Interviewer: The target is the UPF0102 protein SAMN00808754_1232: MNCGRRQKGWQGEEVAATFLKEQGYHLRERNFRCPLGEIDIVAEEGGEIVFIEVRTRSSSAFGLPQESIDFRKQNRLRRLASFYLKQRKLHGQPCRFDVVAVLLNGQGRVARIELIRGAF

The starting nanobody is: QVQLQESGGGLVQPGGSLRLSCAASGRTEGLIGFSWFRQAPGKEREFVATARWNKGKTFYADSVQGRFTVSRDNAKNTVYLQMNSLKPEDTAVYYCAIFIKRAQYEAEVYWGQGTQVTVSS

Here is the predicted structure of the unmutated complex.
């Protein structure tokens, strides 16, 4: 899949991280990786550990109810989250999954950004 | 709509300093934060620094921590990036971006045109 420039270190994740900080999130880690896969952003907010997926949305879909992340991806993220909590000795901490949706303009810059708390 | 005017770029020797400015005009109600990003030729745009508009809390990329400082003048709707101890790897086009809250969990992002910073001997 040719998404390298957009998938790793791309400005959408940087802008999302910035927006989350402005929303009062405390970022713990970016791009957490393990044999099960990766998590884009791990943060703390509202007394919870928050696992965050950053997604690009089309202009026609932006602002509409989010399409849910498919069931297999959700299960993978839940397993990644469990692994993270164990490895960081955060057992028993409440957690949730958020999505940051970004809309890119014609120059590939983020033009709009939306945070969906508790997306799944 | 919002317009951003960046200025202050230029050519400077290693170890030198520059101060970038980004003035915002237009419908700036809901301004919640501002950031500086940069892009060197052939590379992806990267985060440099960000600050919350009202509380002044700031964050910096590791590569610029201790050398760069963000600040703002609320009366002028202007944000600054003070760049000290410049290195050749700081050479890039620098962009400011501001975040305008349009709903509780939604913002518009506006970008400046970019200003070139070149650090060379």
């Amino acid at each position: 899949m040719n998404c390298g420039r957009r998938q790793k270190g791309w400005q959408g994740e940087e802008v999302a991280a910035t927006f989350l900080k402005e929303q009062g999130y405390h970022l713990r880690e970016r791009n957490f990786r393990c044999p099960l896969g990766e998590i884009d952003i791990v943060a703390e907010e509202g007394g919870e550990i928050v696992f965050i997926e950053v997604r690009t949305r089309s202009s026609s879909a932006f602002g509409l109810p989010q399409e849910s992340i498919d069931f297999r991806k959700q299960n993978r993220l839940r397993r990644l989250a469990s692994f993270y909590l164990k490895q960081r000795k955060l057992h028993g901490q409440p957690c949730r999954f958020d999505v940051v949706a970004v809309l890119l303009n014609g120059q590939g810059r983020v033009a709009r950004i939306e945070l969906i708390r508790g997306a799944f | 709509q919002v317009q951003l005017q960046e200025s202050g770029g230029g050519l400077v020797q290693p170890g030198g300093s520059l101060r970038l400015s980004c003035a915002a005009s237009g419908r700036t109600e809901g301004l919640i934060g501002f950031s500086w990003f940069r892009q060197a030729p052939g590379k992806e745009r990267e985060f440099v620094a960000t600050a919350r508009w009202n509380k002044g809390k700031t964050f910096y990329a590791d590569s610029v921590q201790g050398r760069f400082t963000v600040s703002r003048d609320n009366a002028k709707n202007t944000v600054y990036l003070q760049m000290n101890s410049l290195k050749p790897e700081d050479t890039a086009v620098y962009y400011c971006a501001i975040f305008i809250k349009r709903a509780q969990y939604e913002a518009e992002v506006y970008w400046g045109q970019g200003t070139q910073v070149t650090v060379s001997s």

How does it sit?

Designer: All structures and binding outcomes here are computed, not measured. With each chain numbered sequentially, the nanobody's CDR3 residues Y105, A107 and V109 pair backbone to backbone with the target's strand at L115, I113 and A111. Its CDR1, CDR2 and framework, helped by F99, cover the target helix carrying V15, T18, F19 and E22.

Interviewer: What about swapping G to P at position 33 and F to Y at position 59?

Designer: Predicted affinity is essentially unchanged. Proline settles against the target's E22, while tyrosine loosens contact with its K21. The baseline stays.

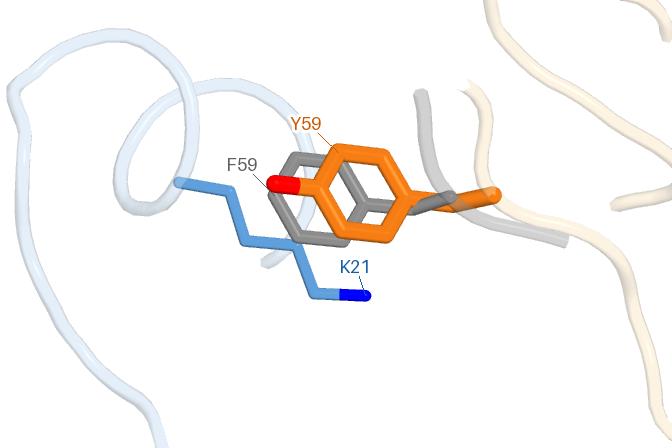
F to Y at position 59 near the target's K21, with the old side chain gray, the new orange and target residues blue. The close-ups each come from a single predicted structure, whose polar contacts are dashed; the text counts only contacts that most of the models share.

Interviewer: I to R at position 32, G to S at position 33 and E to I at position 106?

Designer: The modelled interface improves, and this mutant becomes the baseline. Arginine and serine both engage the target's E22, serine through a hydrogen bond. Isoleucine gives up a salt bridge to the target's R112 but lies against both R112 and E114, plausibly relieving repulsion from the latter. No swap can be credited alone.

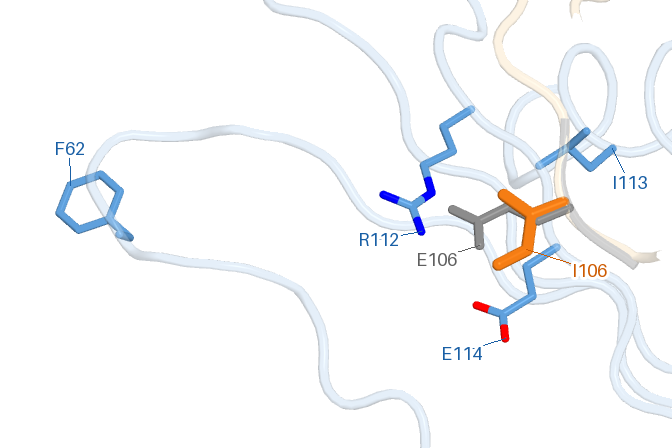
E to I at position 106, with the target's R112 and E114.

Interviewer: A to M at position 107 with E to V at position 108?

Designer: That is a poorer predicted binder. Methionine extends beyond the target's F19 to E22, and valine meets its R112, but CDR2 and framework contacts with its T18 vanish. Extra bulk may displace the helix contacts.

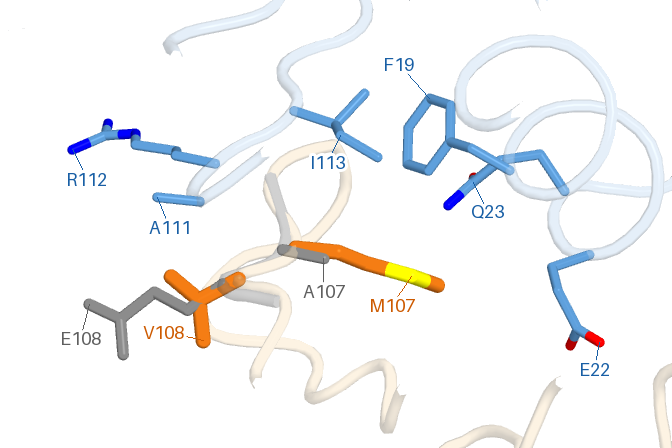
The swaps at 107 and 108, with the target's F19, E22 and R112.

Interviewer: A to W at position 107 and V to Y at position 109?

Designer: Predicted affinity decreases sharply. The rings add contacts with the target's Q23 and I113, but the pose shifts, and the binder's S33 and F37 lose contacts with the helix. Two aromatics probably crowd this space.

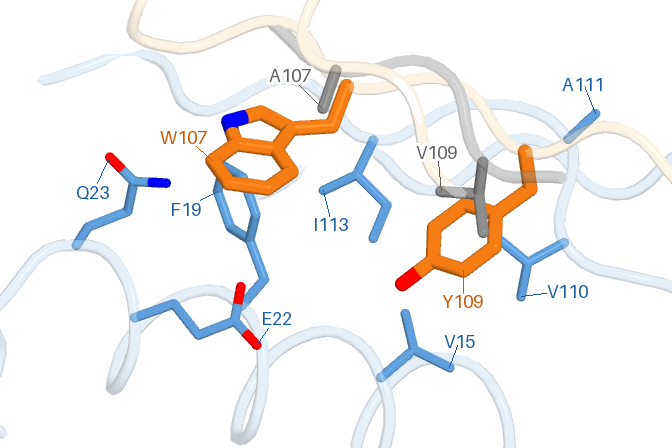
The swaps at 107 and 109, with the target's F19, Q23 and I113.

Interviewer: Y to V at position 105 and A to E at position 107?

Designer: The modelled interface deteriorates. Valine cannot reach the target's R117 as tyrosine does. Glutamate hydrogen-bonds to the target's Q23 but sits near its similarly charged E22. Either could be costly.

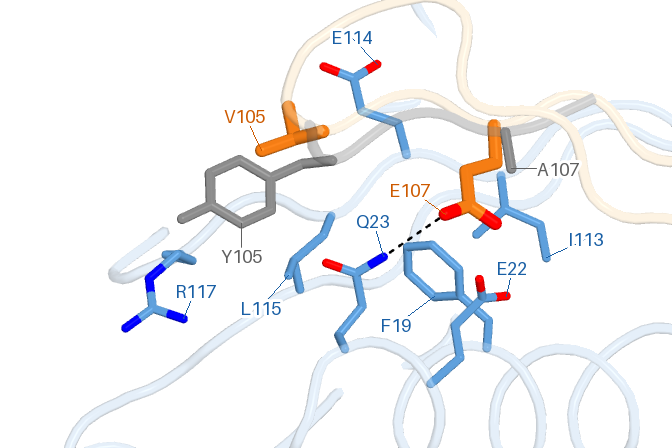
The swaps at 105 and 107, with the target's E22, Q23 and R117.

Interviewer: G to D at position 30 and V to L at position 109?

Designer: This is a better predicted binder, and both swaps carry forward. Leucine keeps valine's contacts and adds the target's V15 and I113, apparently filling a hydrophobic gap between helix and strand. Position 30 has no lasting contact either way, so leucine is the likelier contributor.

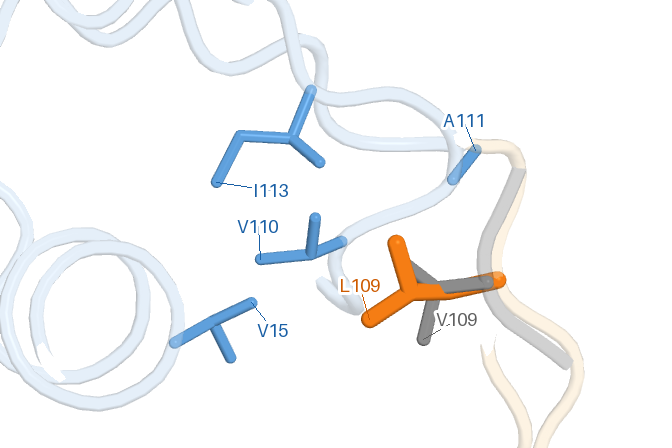
V to L at position 109, with the target's V15, V110 and I113.

Interviewer: G to D at position 56 and E to D at position 108?

Designer: Predicted affinity increases, making this the baseline, though the contacts don't explain why. Position 56 stays clear of the target, 108 still only grazes it, and the binder's R102 even approaches the target's like-charged R112.

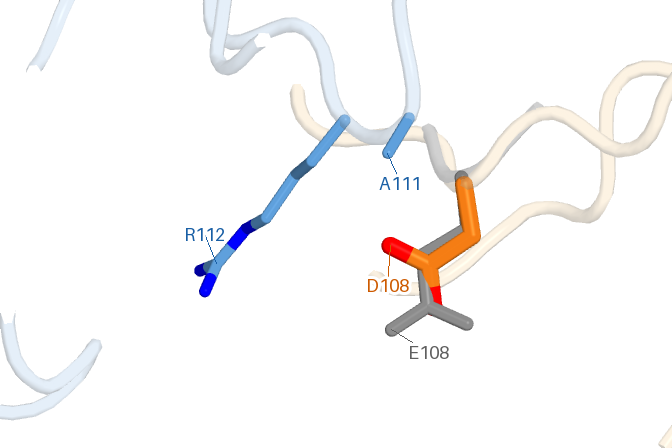
E to D at position 108, with the target's A111 and R112.

Interviewer: Y to W at position 105 and D to G at position 108?

Designer: The mutant is a poorer predicted binder. Tryptophan retains tyrosine's contacts and adds the target's Q23, so lost packing is no explanation. Glycine might make the paired strand too flexible.

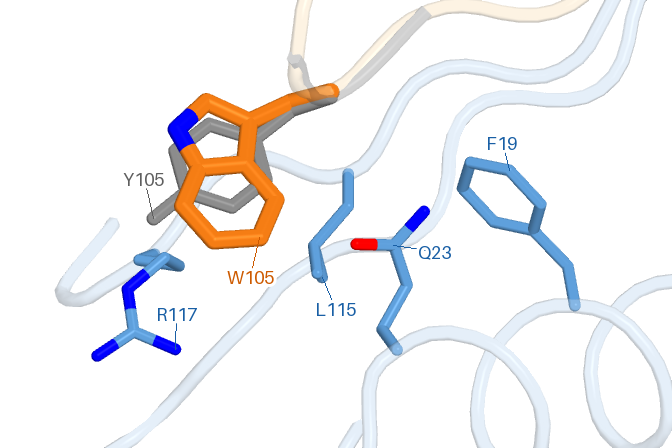
Y to W at position 105, with the target's Q23, L115 and R117.

Interviewer: I to Y at position 106 and L to D at position 109?

Designer: Predicted affinity decreases steeply, and no reliable pose emerges. Aspartate would put a charge where leucine meets the target's hydrophobic V15 and I113, a likely penalty. Tyrosine's share is unknown.

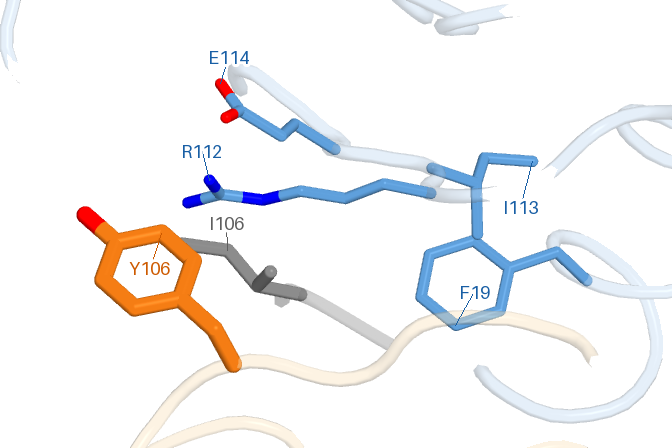
I to Y at position 106, overlaid on the baseline pose beside the target's R112 and E114.

Interviewer: S to D at position 33 and L to T at position 109?

Designer: It is a much poorer predicted binder, whose placement is uncertain. Aspartate would face the target's acidic E22, serine's hydrogen-bond partner, while threonine is shorter and more polar than leucine.

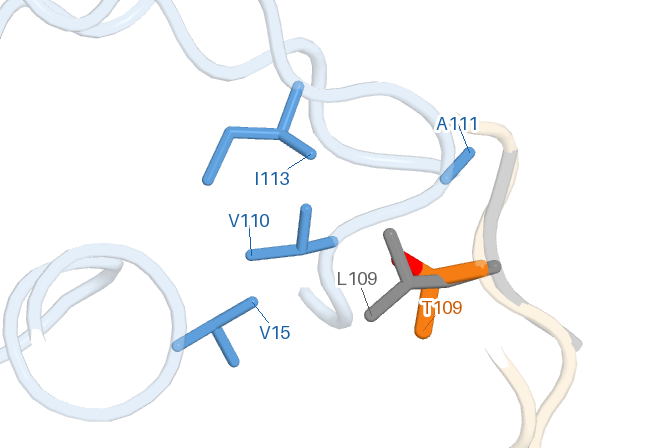
L to T at position 109, overlaid on the baseline pose beside the target's V15 and I113.

Interviewer: F to E at position 59 and A to W at position 107?

Designer: The modelled interface deteriorates, despite glutamate's new salt bridge to the target's K21. Tryptophan reaches the target's E22, and the binder's S33 loses its hydrogen bond there, again suggesting crowding.

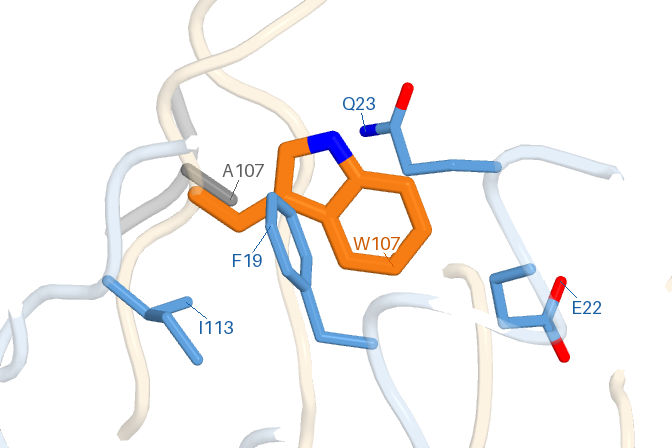
A to W at position 107, with the target's F19 and E22.

Interviewer: F to Y at position 59, Y to E at position 105 and L to F at position 109?

Designer: Predicted affinity decreases greatly. Glutamate forms a salt bridge with the target's R117, but tyrosine leaves its K21, and phenylalanine loses leucine's packing against its A111 and I113. Several helix contacts also disappear.

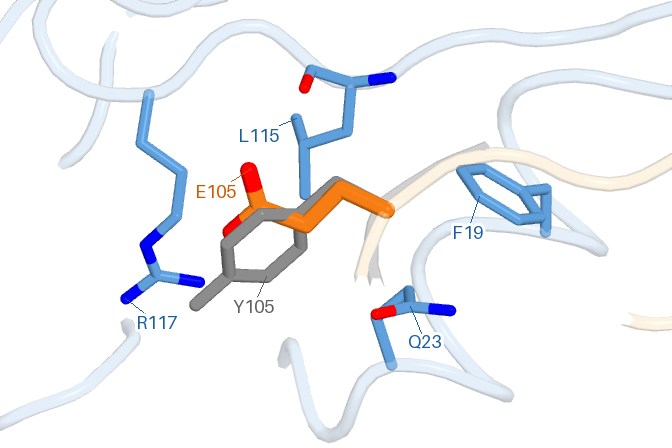
Y to E at position 105, with the target's L115 and R117.

Interviewer: F to V at position 59 and A to L at position 107?

Designer: They make a poorer predicted binder. Valine hardly reaches the target's K21. Leucine adds packing against the target's I113, but the binder's F99 comes off the target's T18 and F19, perhaps pushed aside.

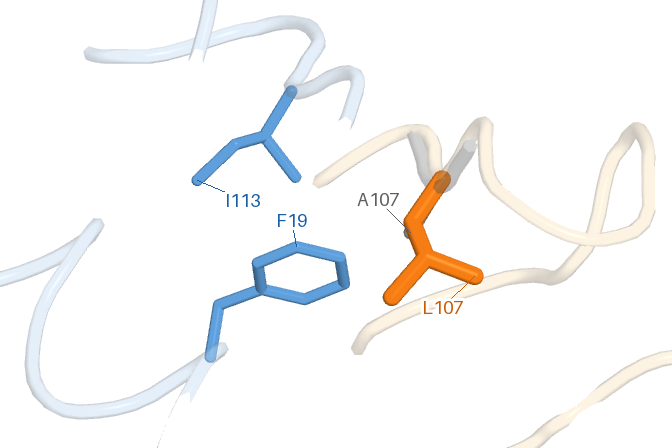
A to L at position 107, with the target's F19 and I113.

Interviewer: R to S at position 52, R to N at position 102 and L to E at position 109?

Designer: The modelled interface deteriorates badly, leaving no trustworthy pose. Serine probably cannot replace arginine's hydrogen bond to the backbone of the target's E22, and glutamate would bring charge into leucine's hydrophobic site.

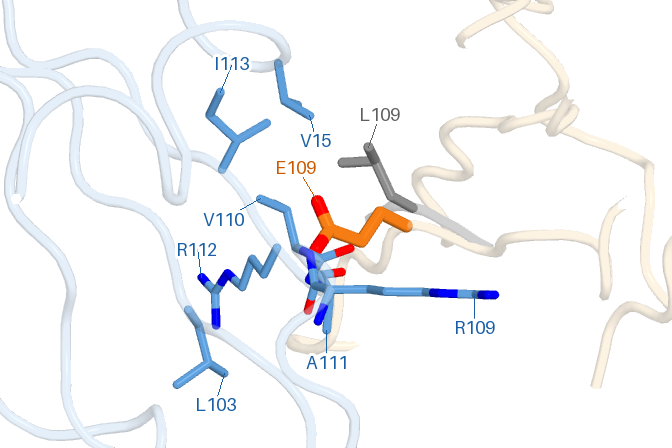
L to E at position 109, overlaid on the baseline pose beside the target's V15 and I113.

Interviewer: R to L at position 52, R to K at position 102 and L to F at position 109?

Designer: Predicted affinity decreases. Lysine only brushes the target's R112, but positions 52 and 33 lose their hydrogen bonds to its E22. Phenylalanine again misses the target's I113, suggesting a ring fits less well than leucine.

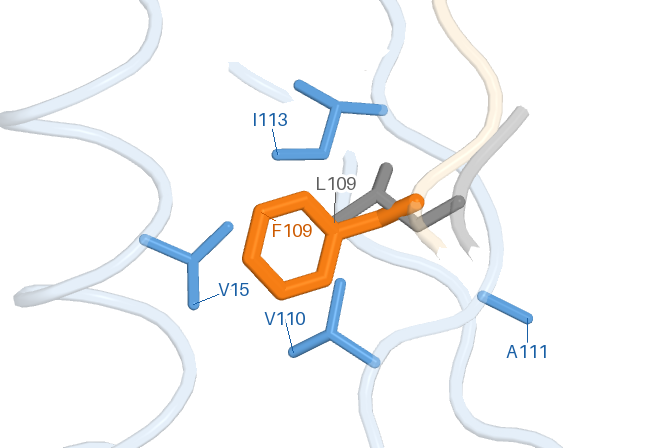
L to F at position 109, with the target's V15 and I113.

Interviewer: S to P at position 33 and S to T at position 35?

Designer: This mutant is a far poorer predicted binder. Proline cannot donate serine's hydrogen bond to the target's E22, and the binder's F47 loses contact with the target's E14 and T18. Proline appeared tolerable earlier in place of glycine, so serine's loss or threonine's added bulk may be responsible.

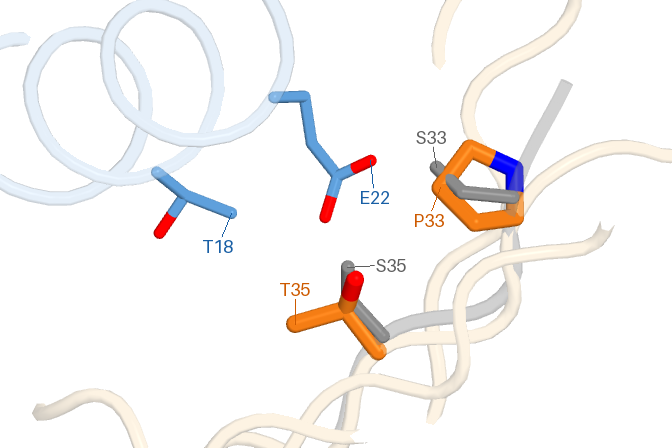
The swaps at 33 and 35, with the target's T18 and E22.

Interviewer: Which design comes out best?

Designer: The baseline carrying D30, R32, S33, D56, I106, D108 and L109, a far better predicted binder than the start, with a confidently modelled interface: QVQLQESGGGLVQPGGSLRLSCAASGRTEDLRSFSWFRQAPGKEREFVATARWNKDKTFYADSVQGRFTVSRDNAKNTVYLQMNSLKPEDTAVYYCAIFIKRAQYIADLYWGQGTQVTVSS

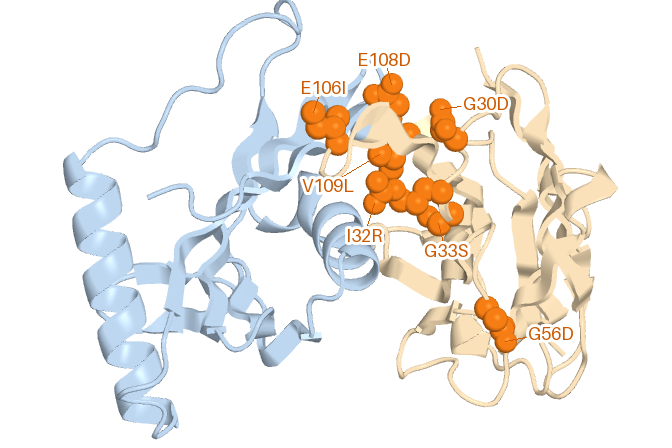
The final complex, target pale blue and binder pale orange, with changed side chains as orange spheres.

Interviewer: What does this target want from a binder?

Designer: Swaps come in groups, so individual preferences are inferred. The predictions favor backbone pairing through binder positions 105, 107 and 109, with tyrosine at 105, small alanine at 107 and leucine at 109, plus uncharged isoleucine at 106. Over the target's helix, they favor keeping the binder's F37, F47, F59 and F99, with S33, T50 and R52 hydrogen-bonding to the target's E22. They disfavor bulk at 107, charged, polar or aromatic side chains at 109, and acidic ones facing E22. A new salt bridge does not guarantee higher predicted affinity when existing packing is lost.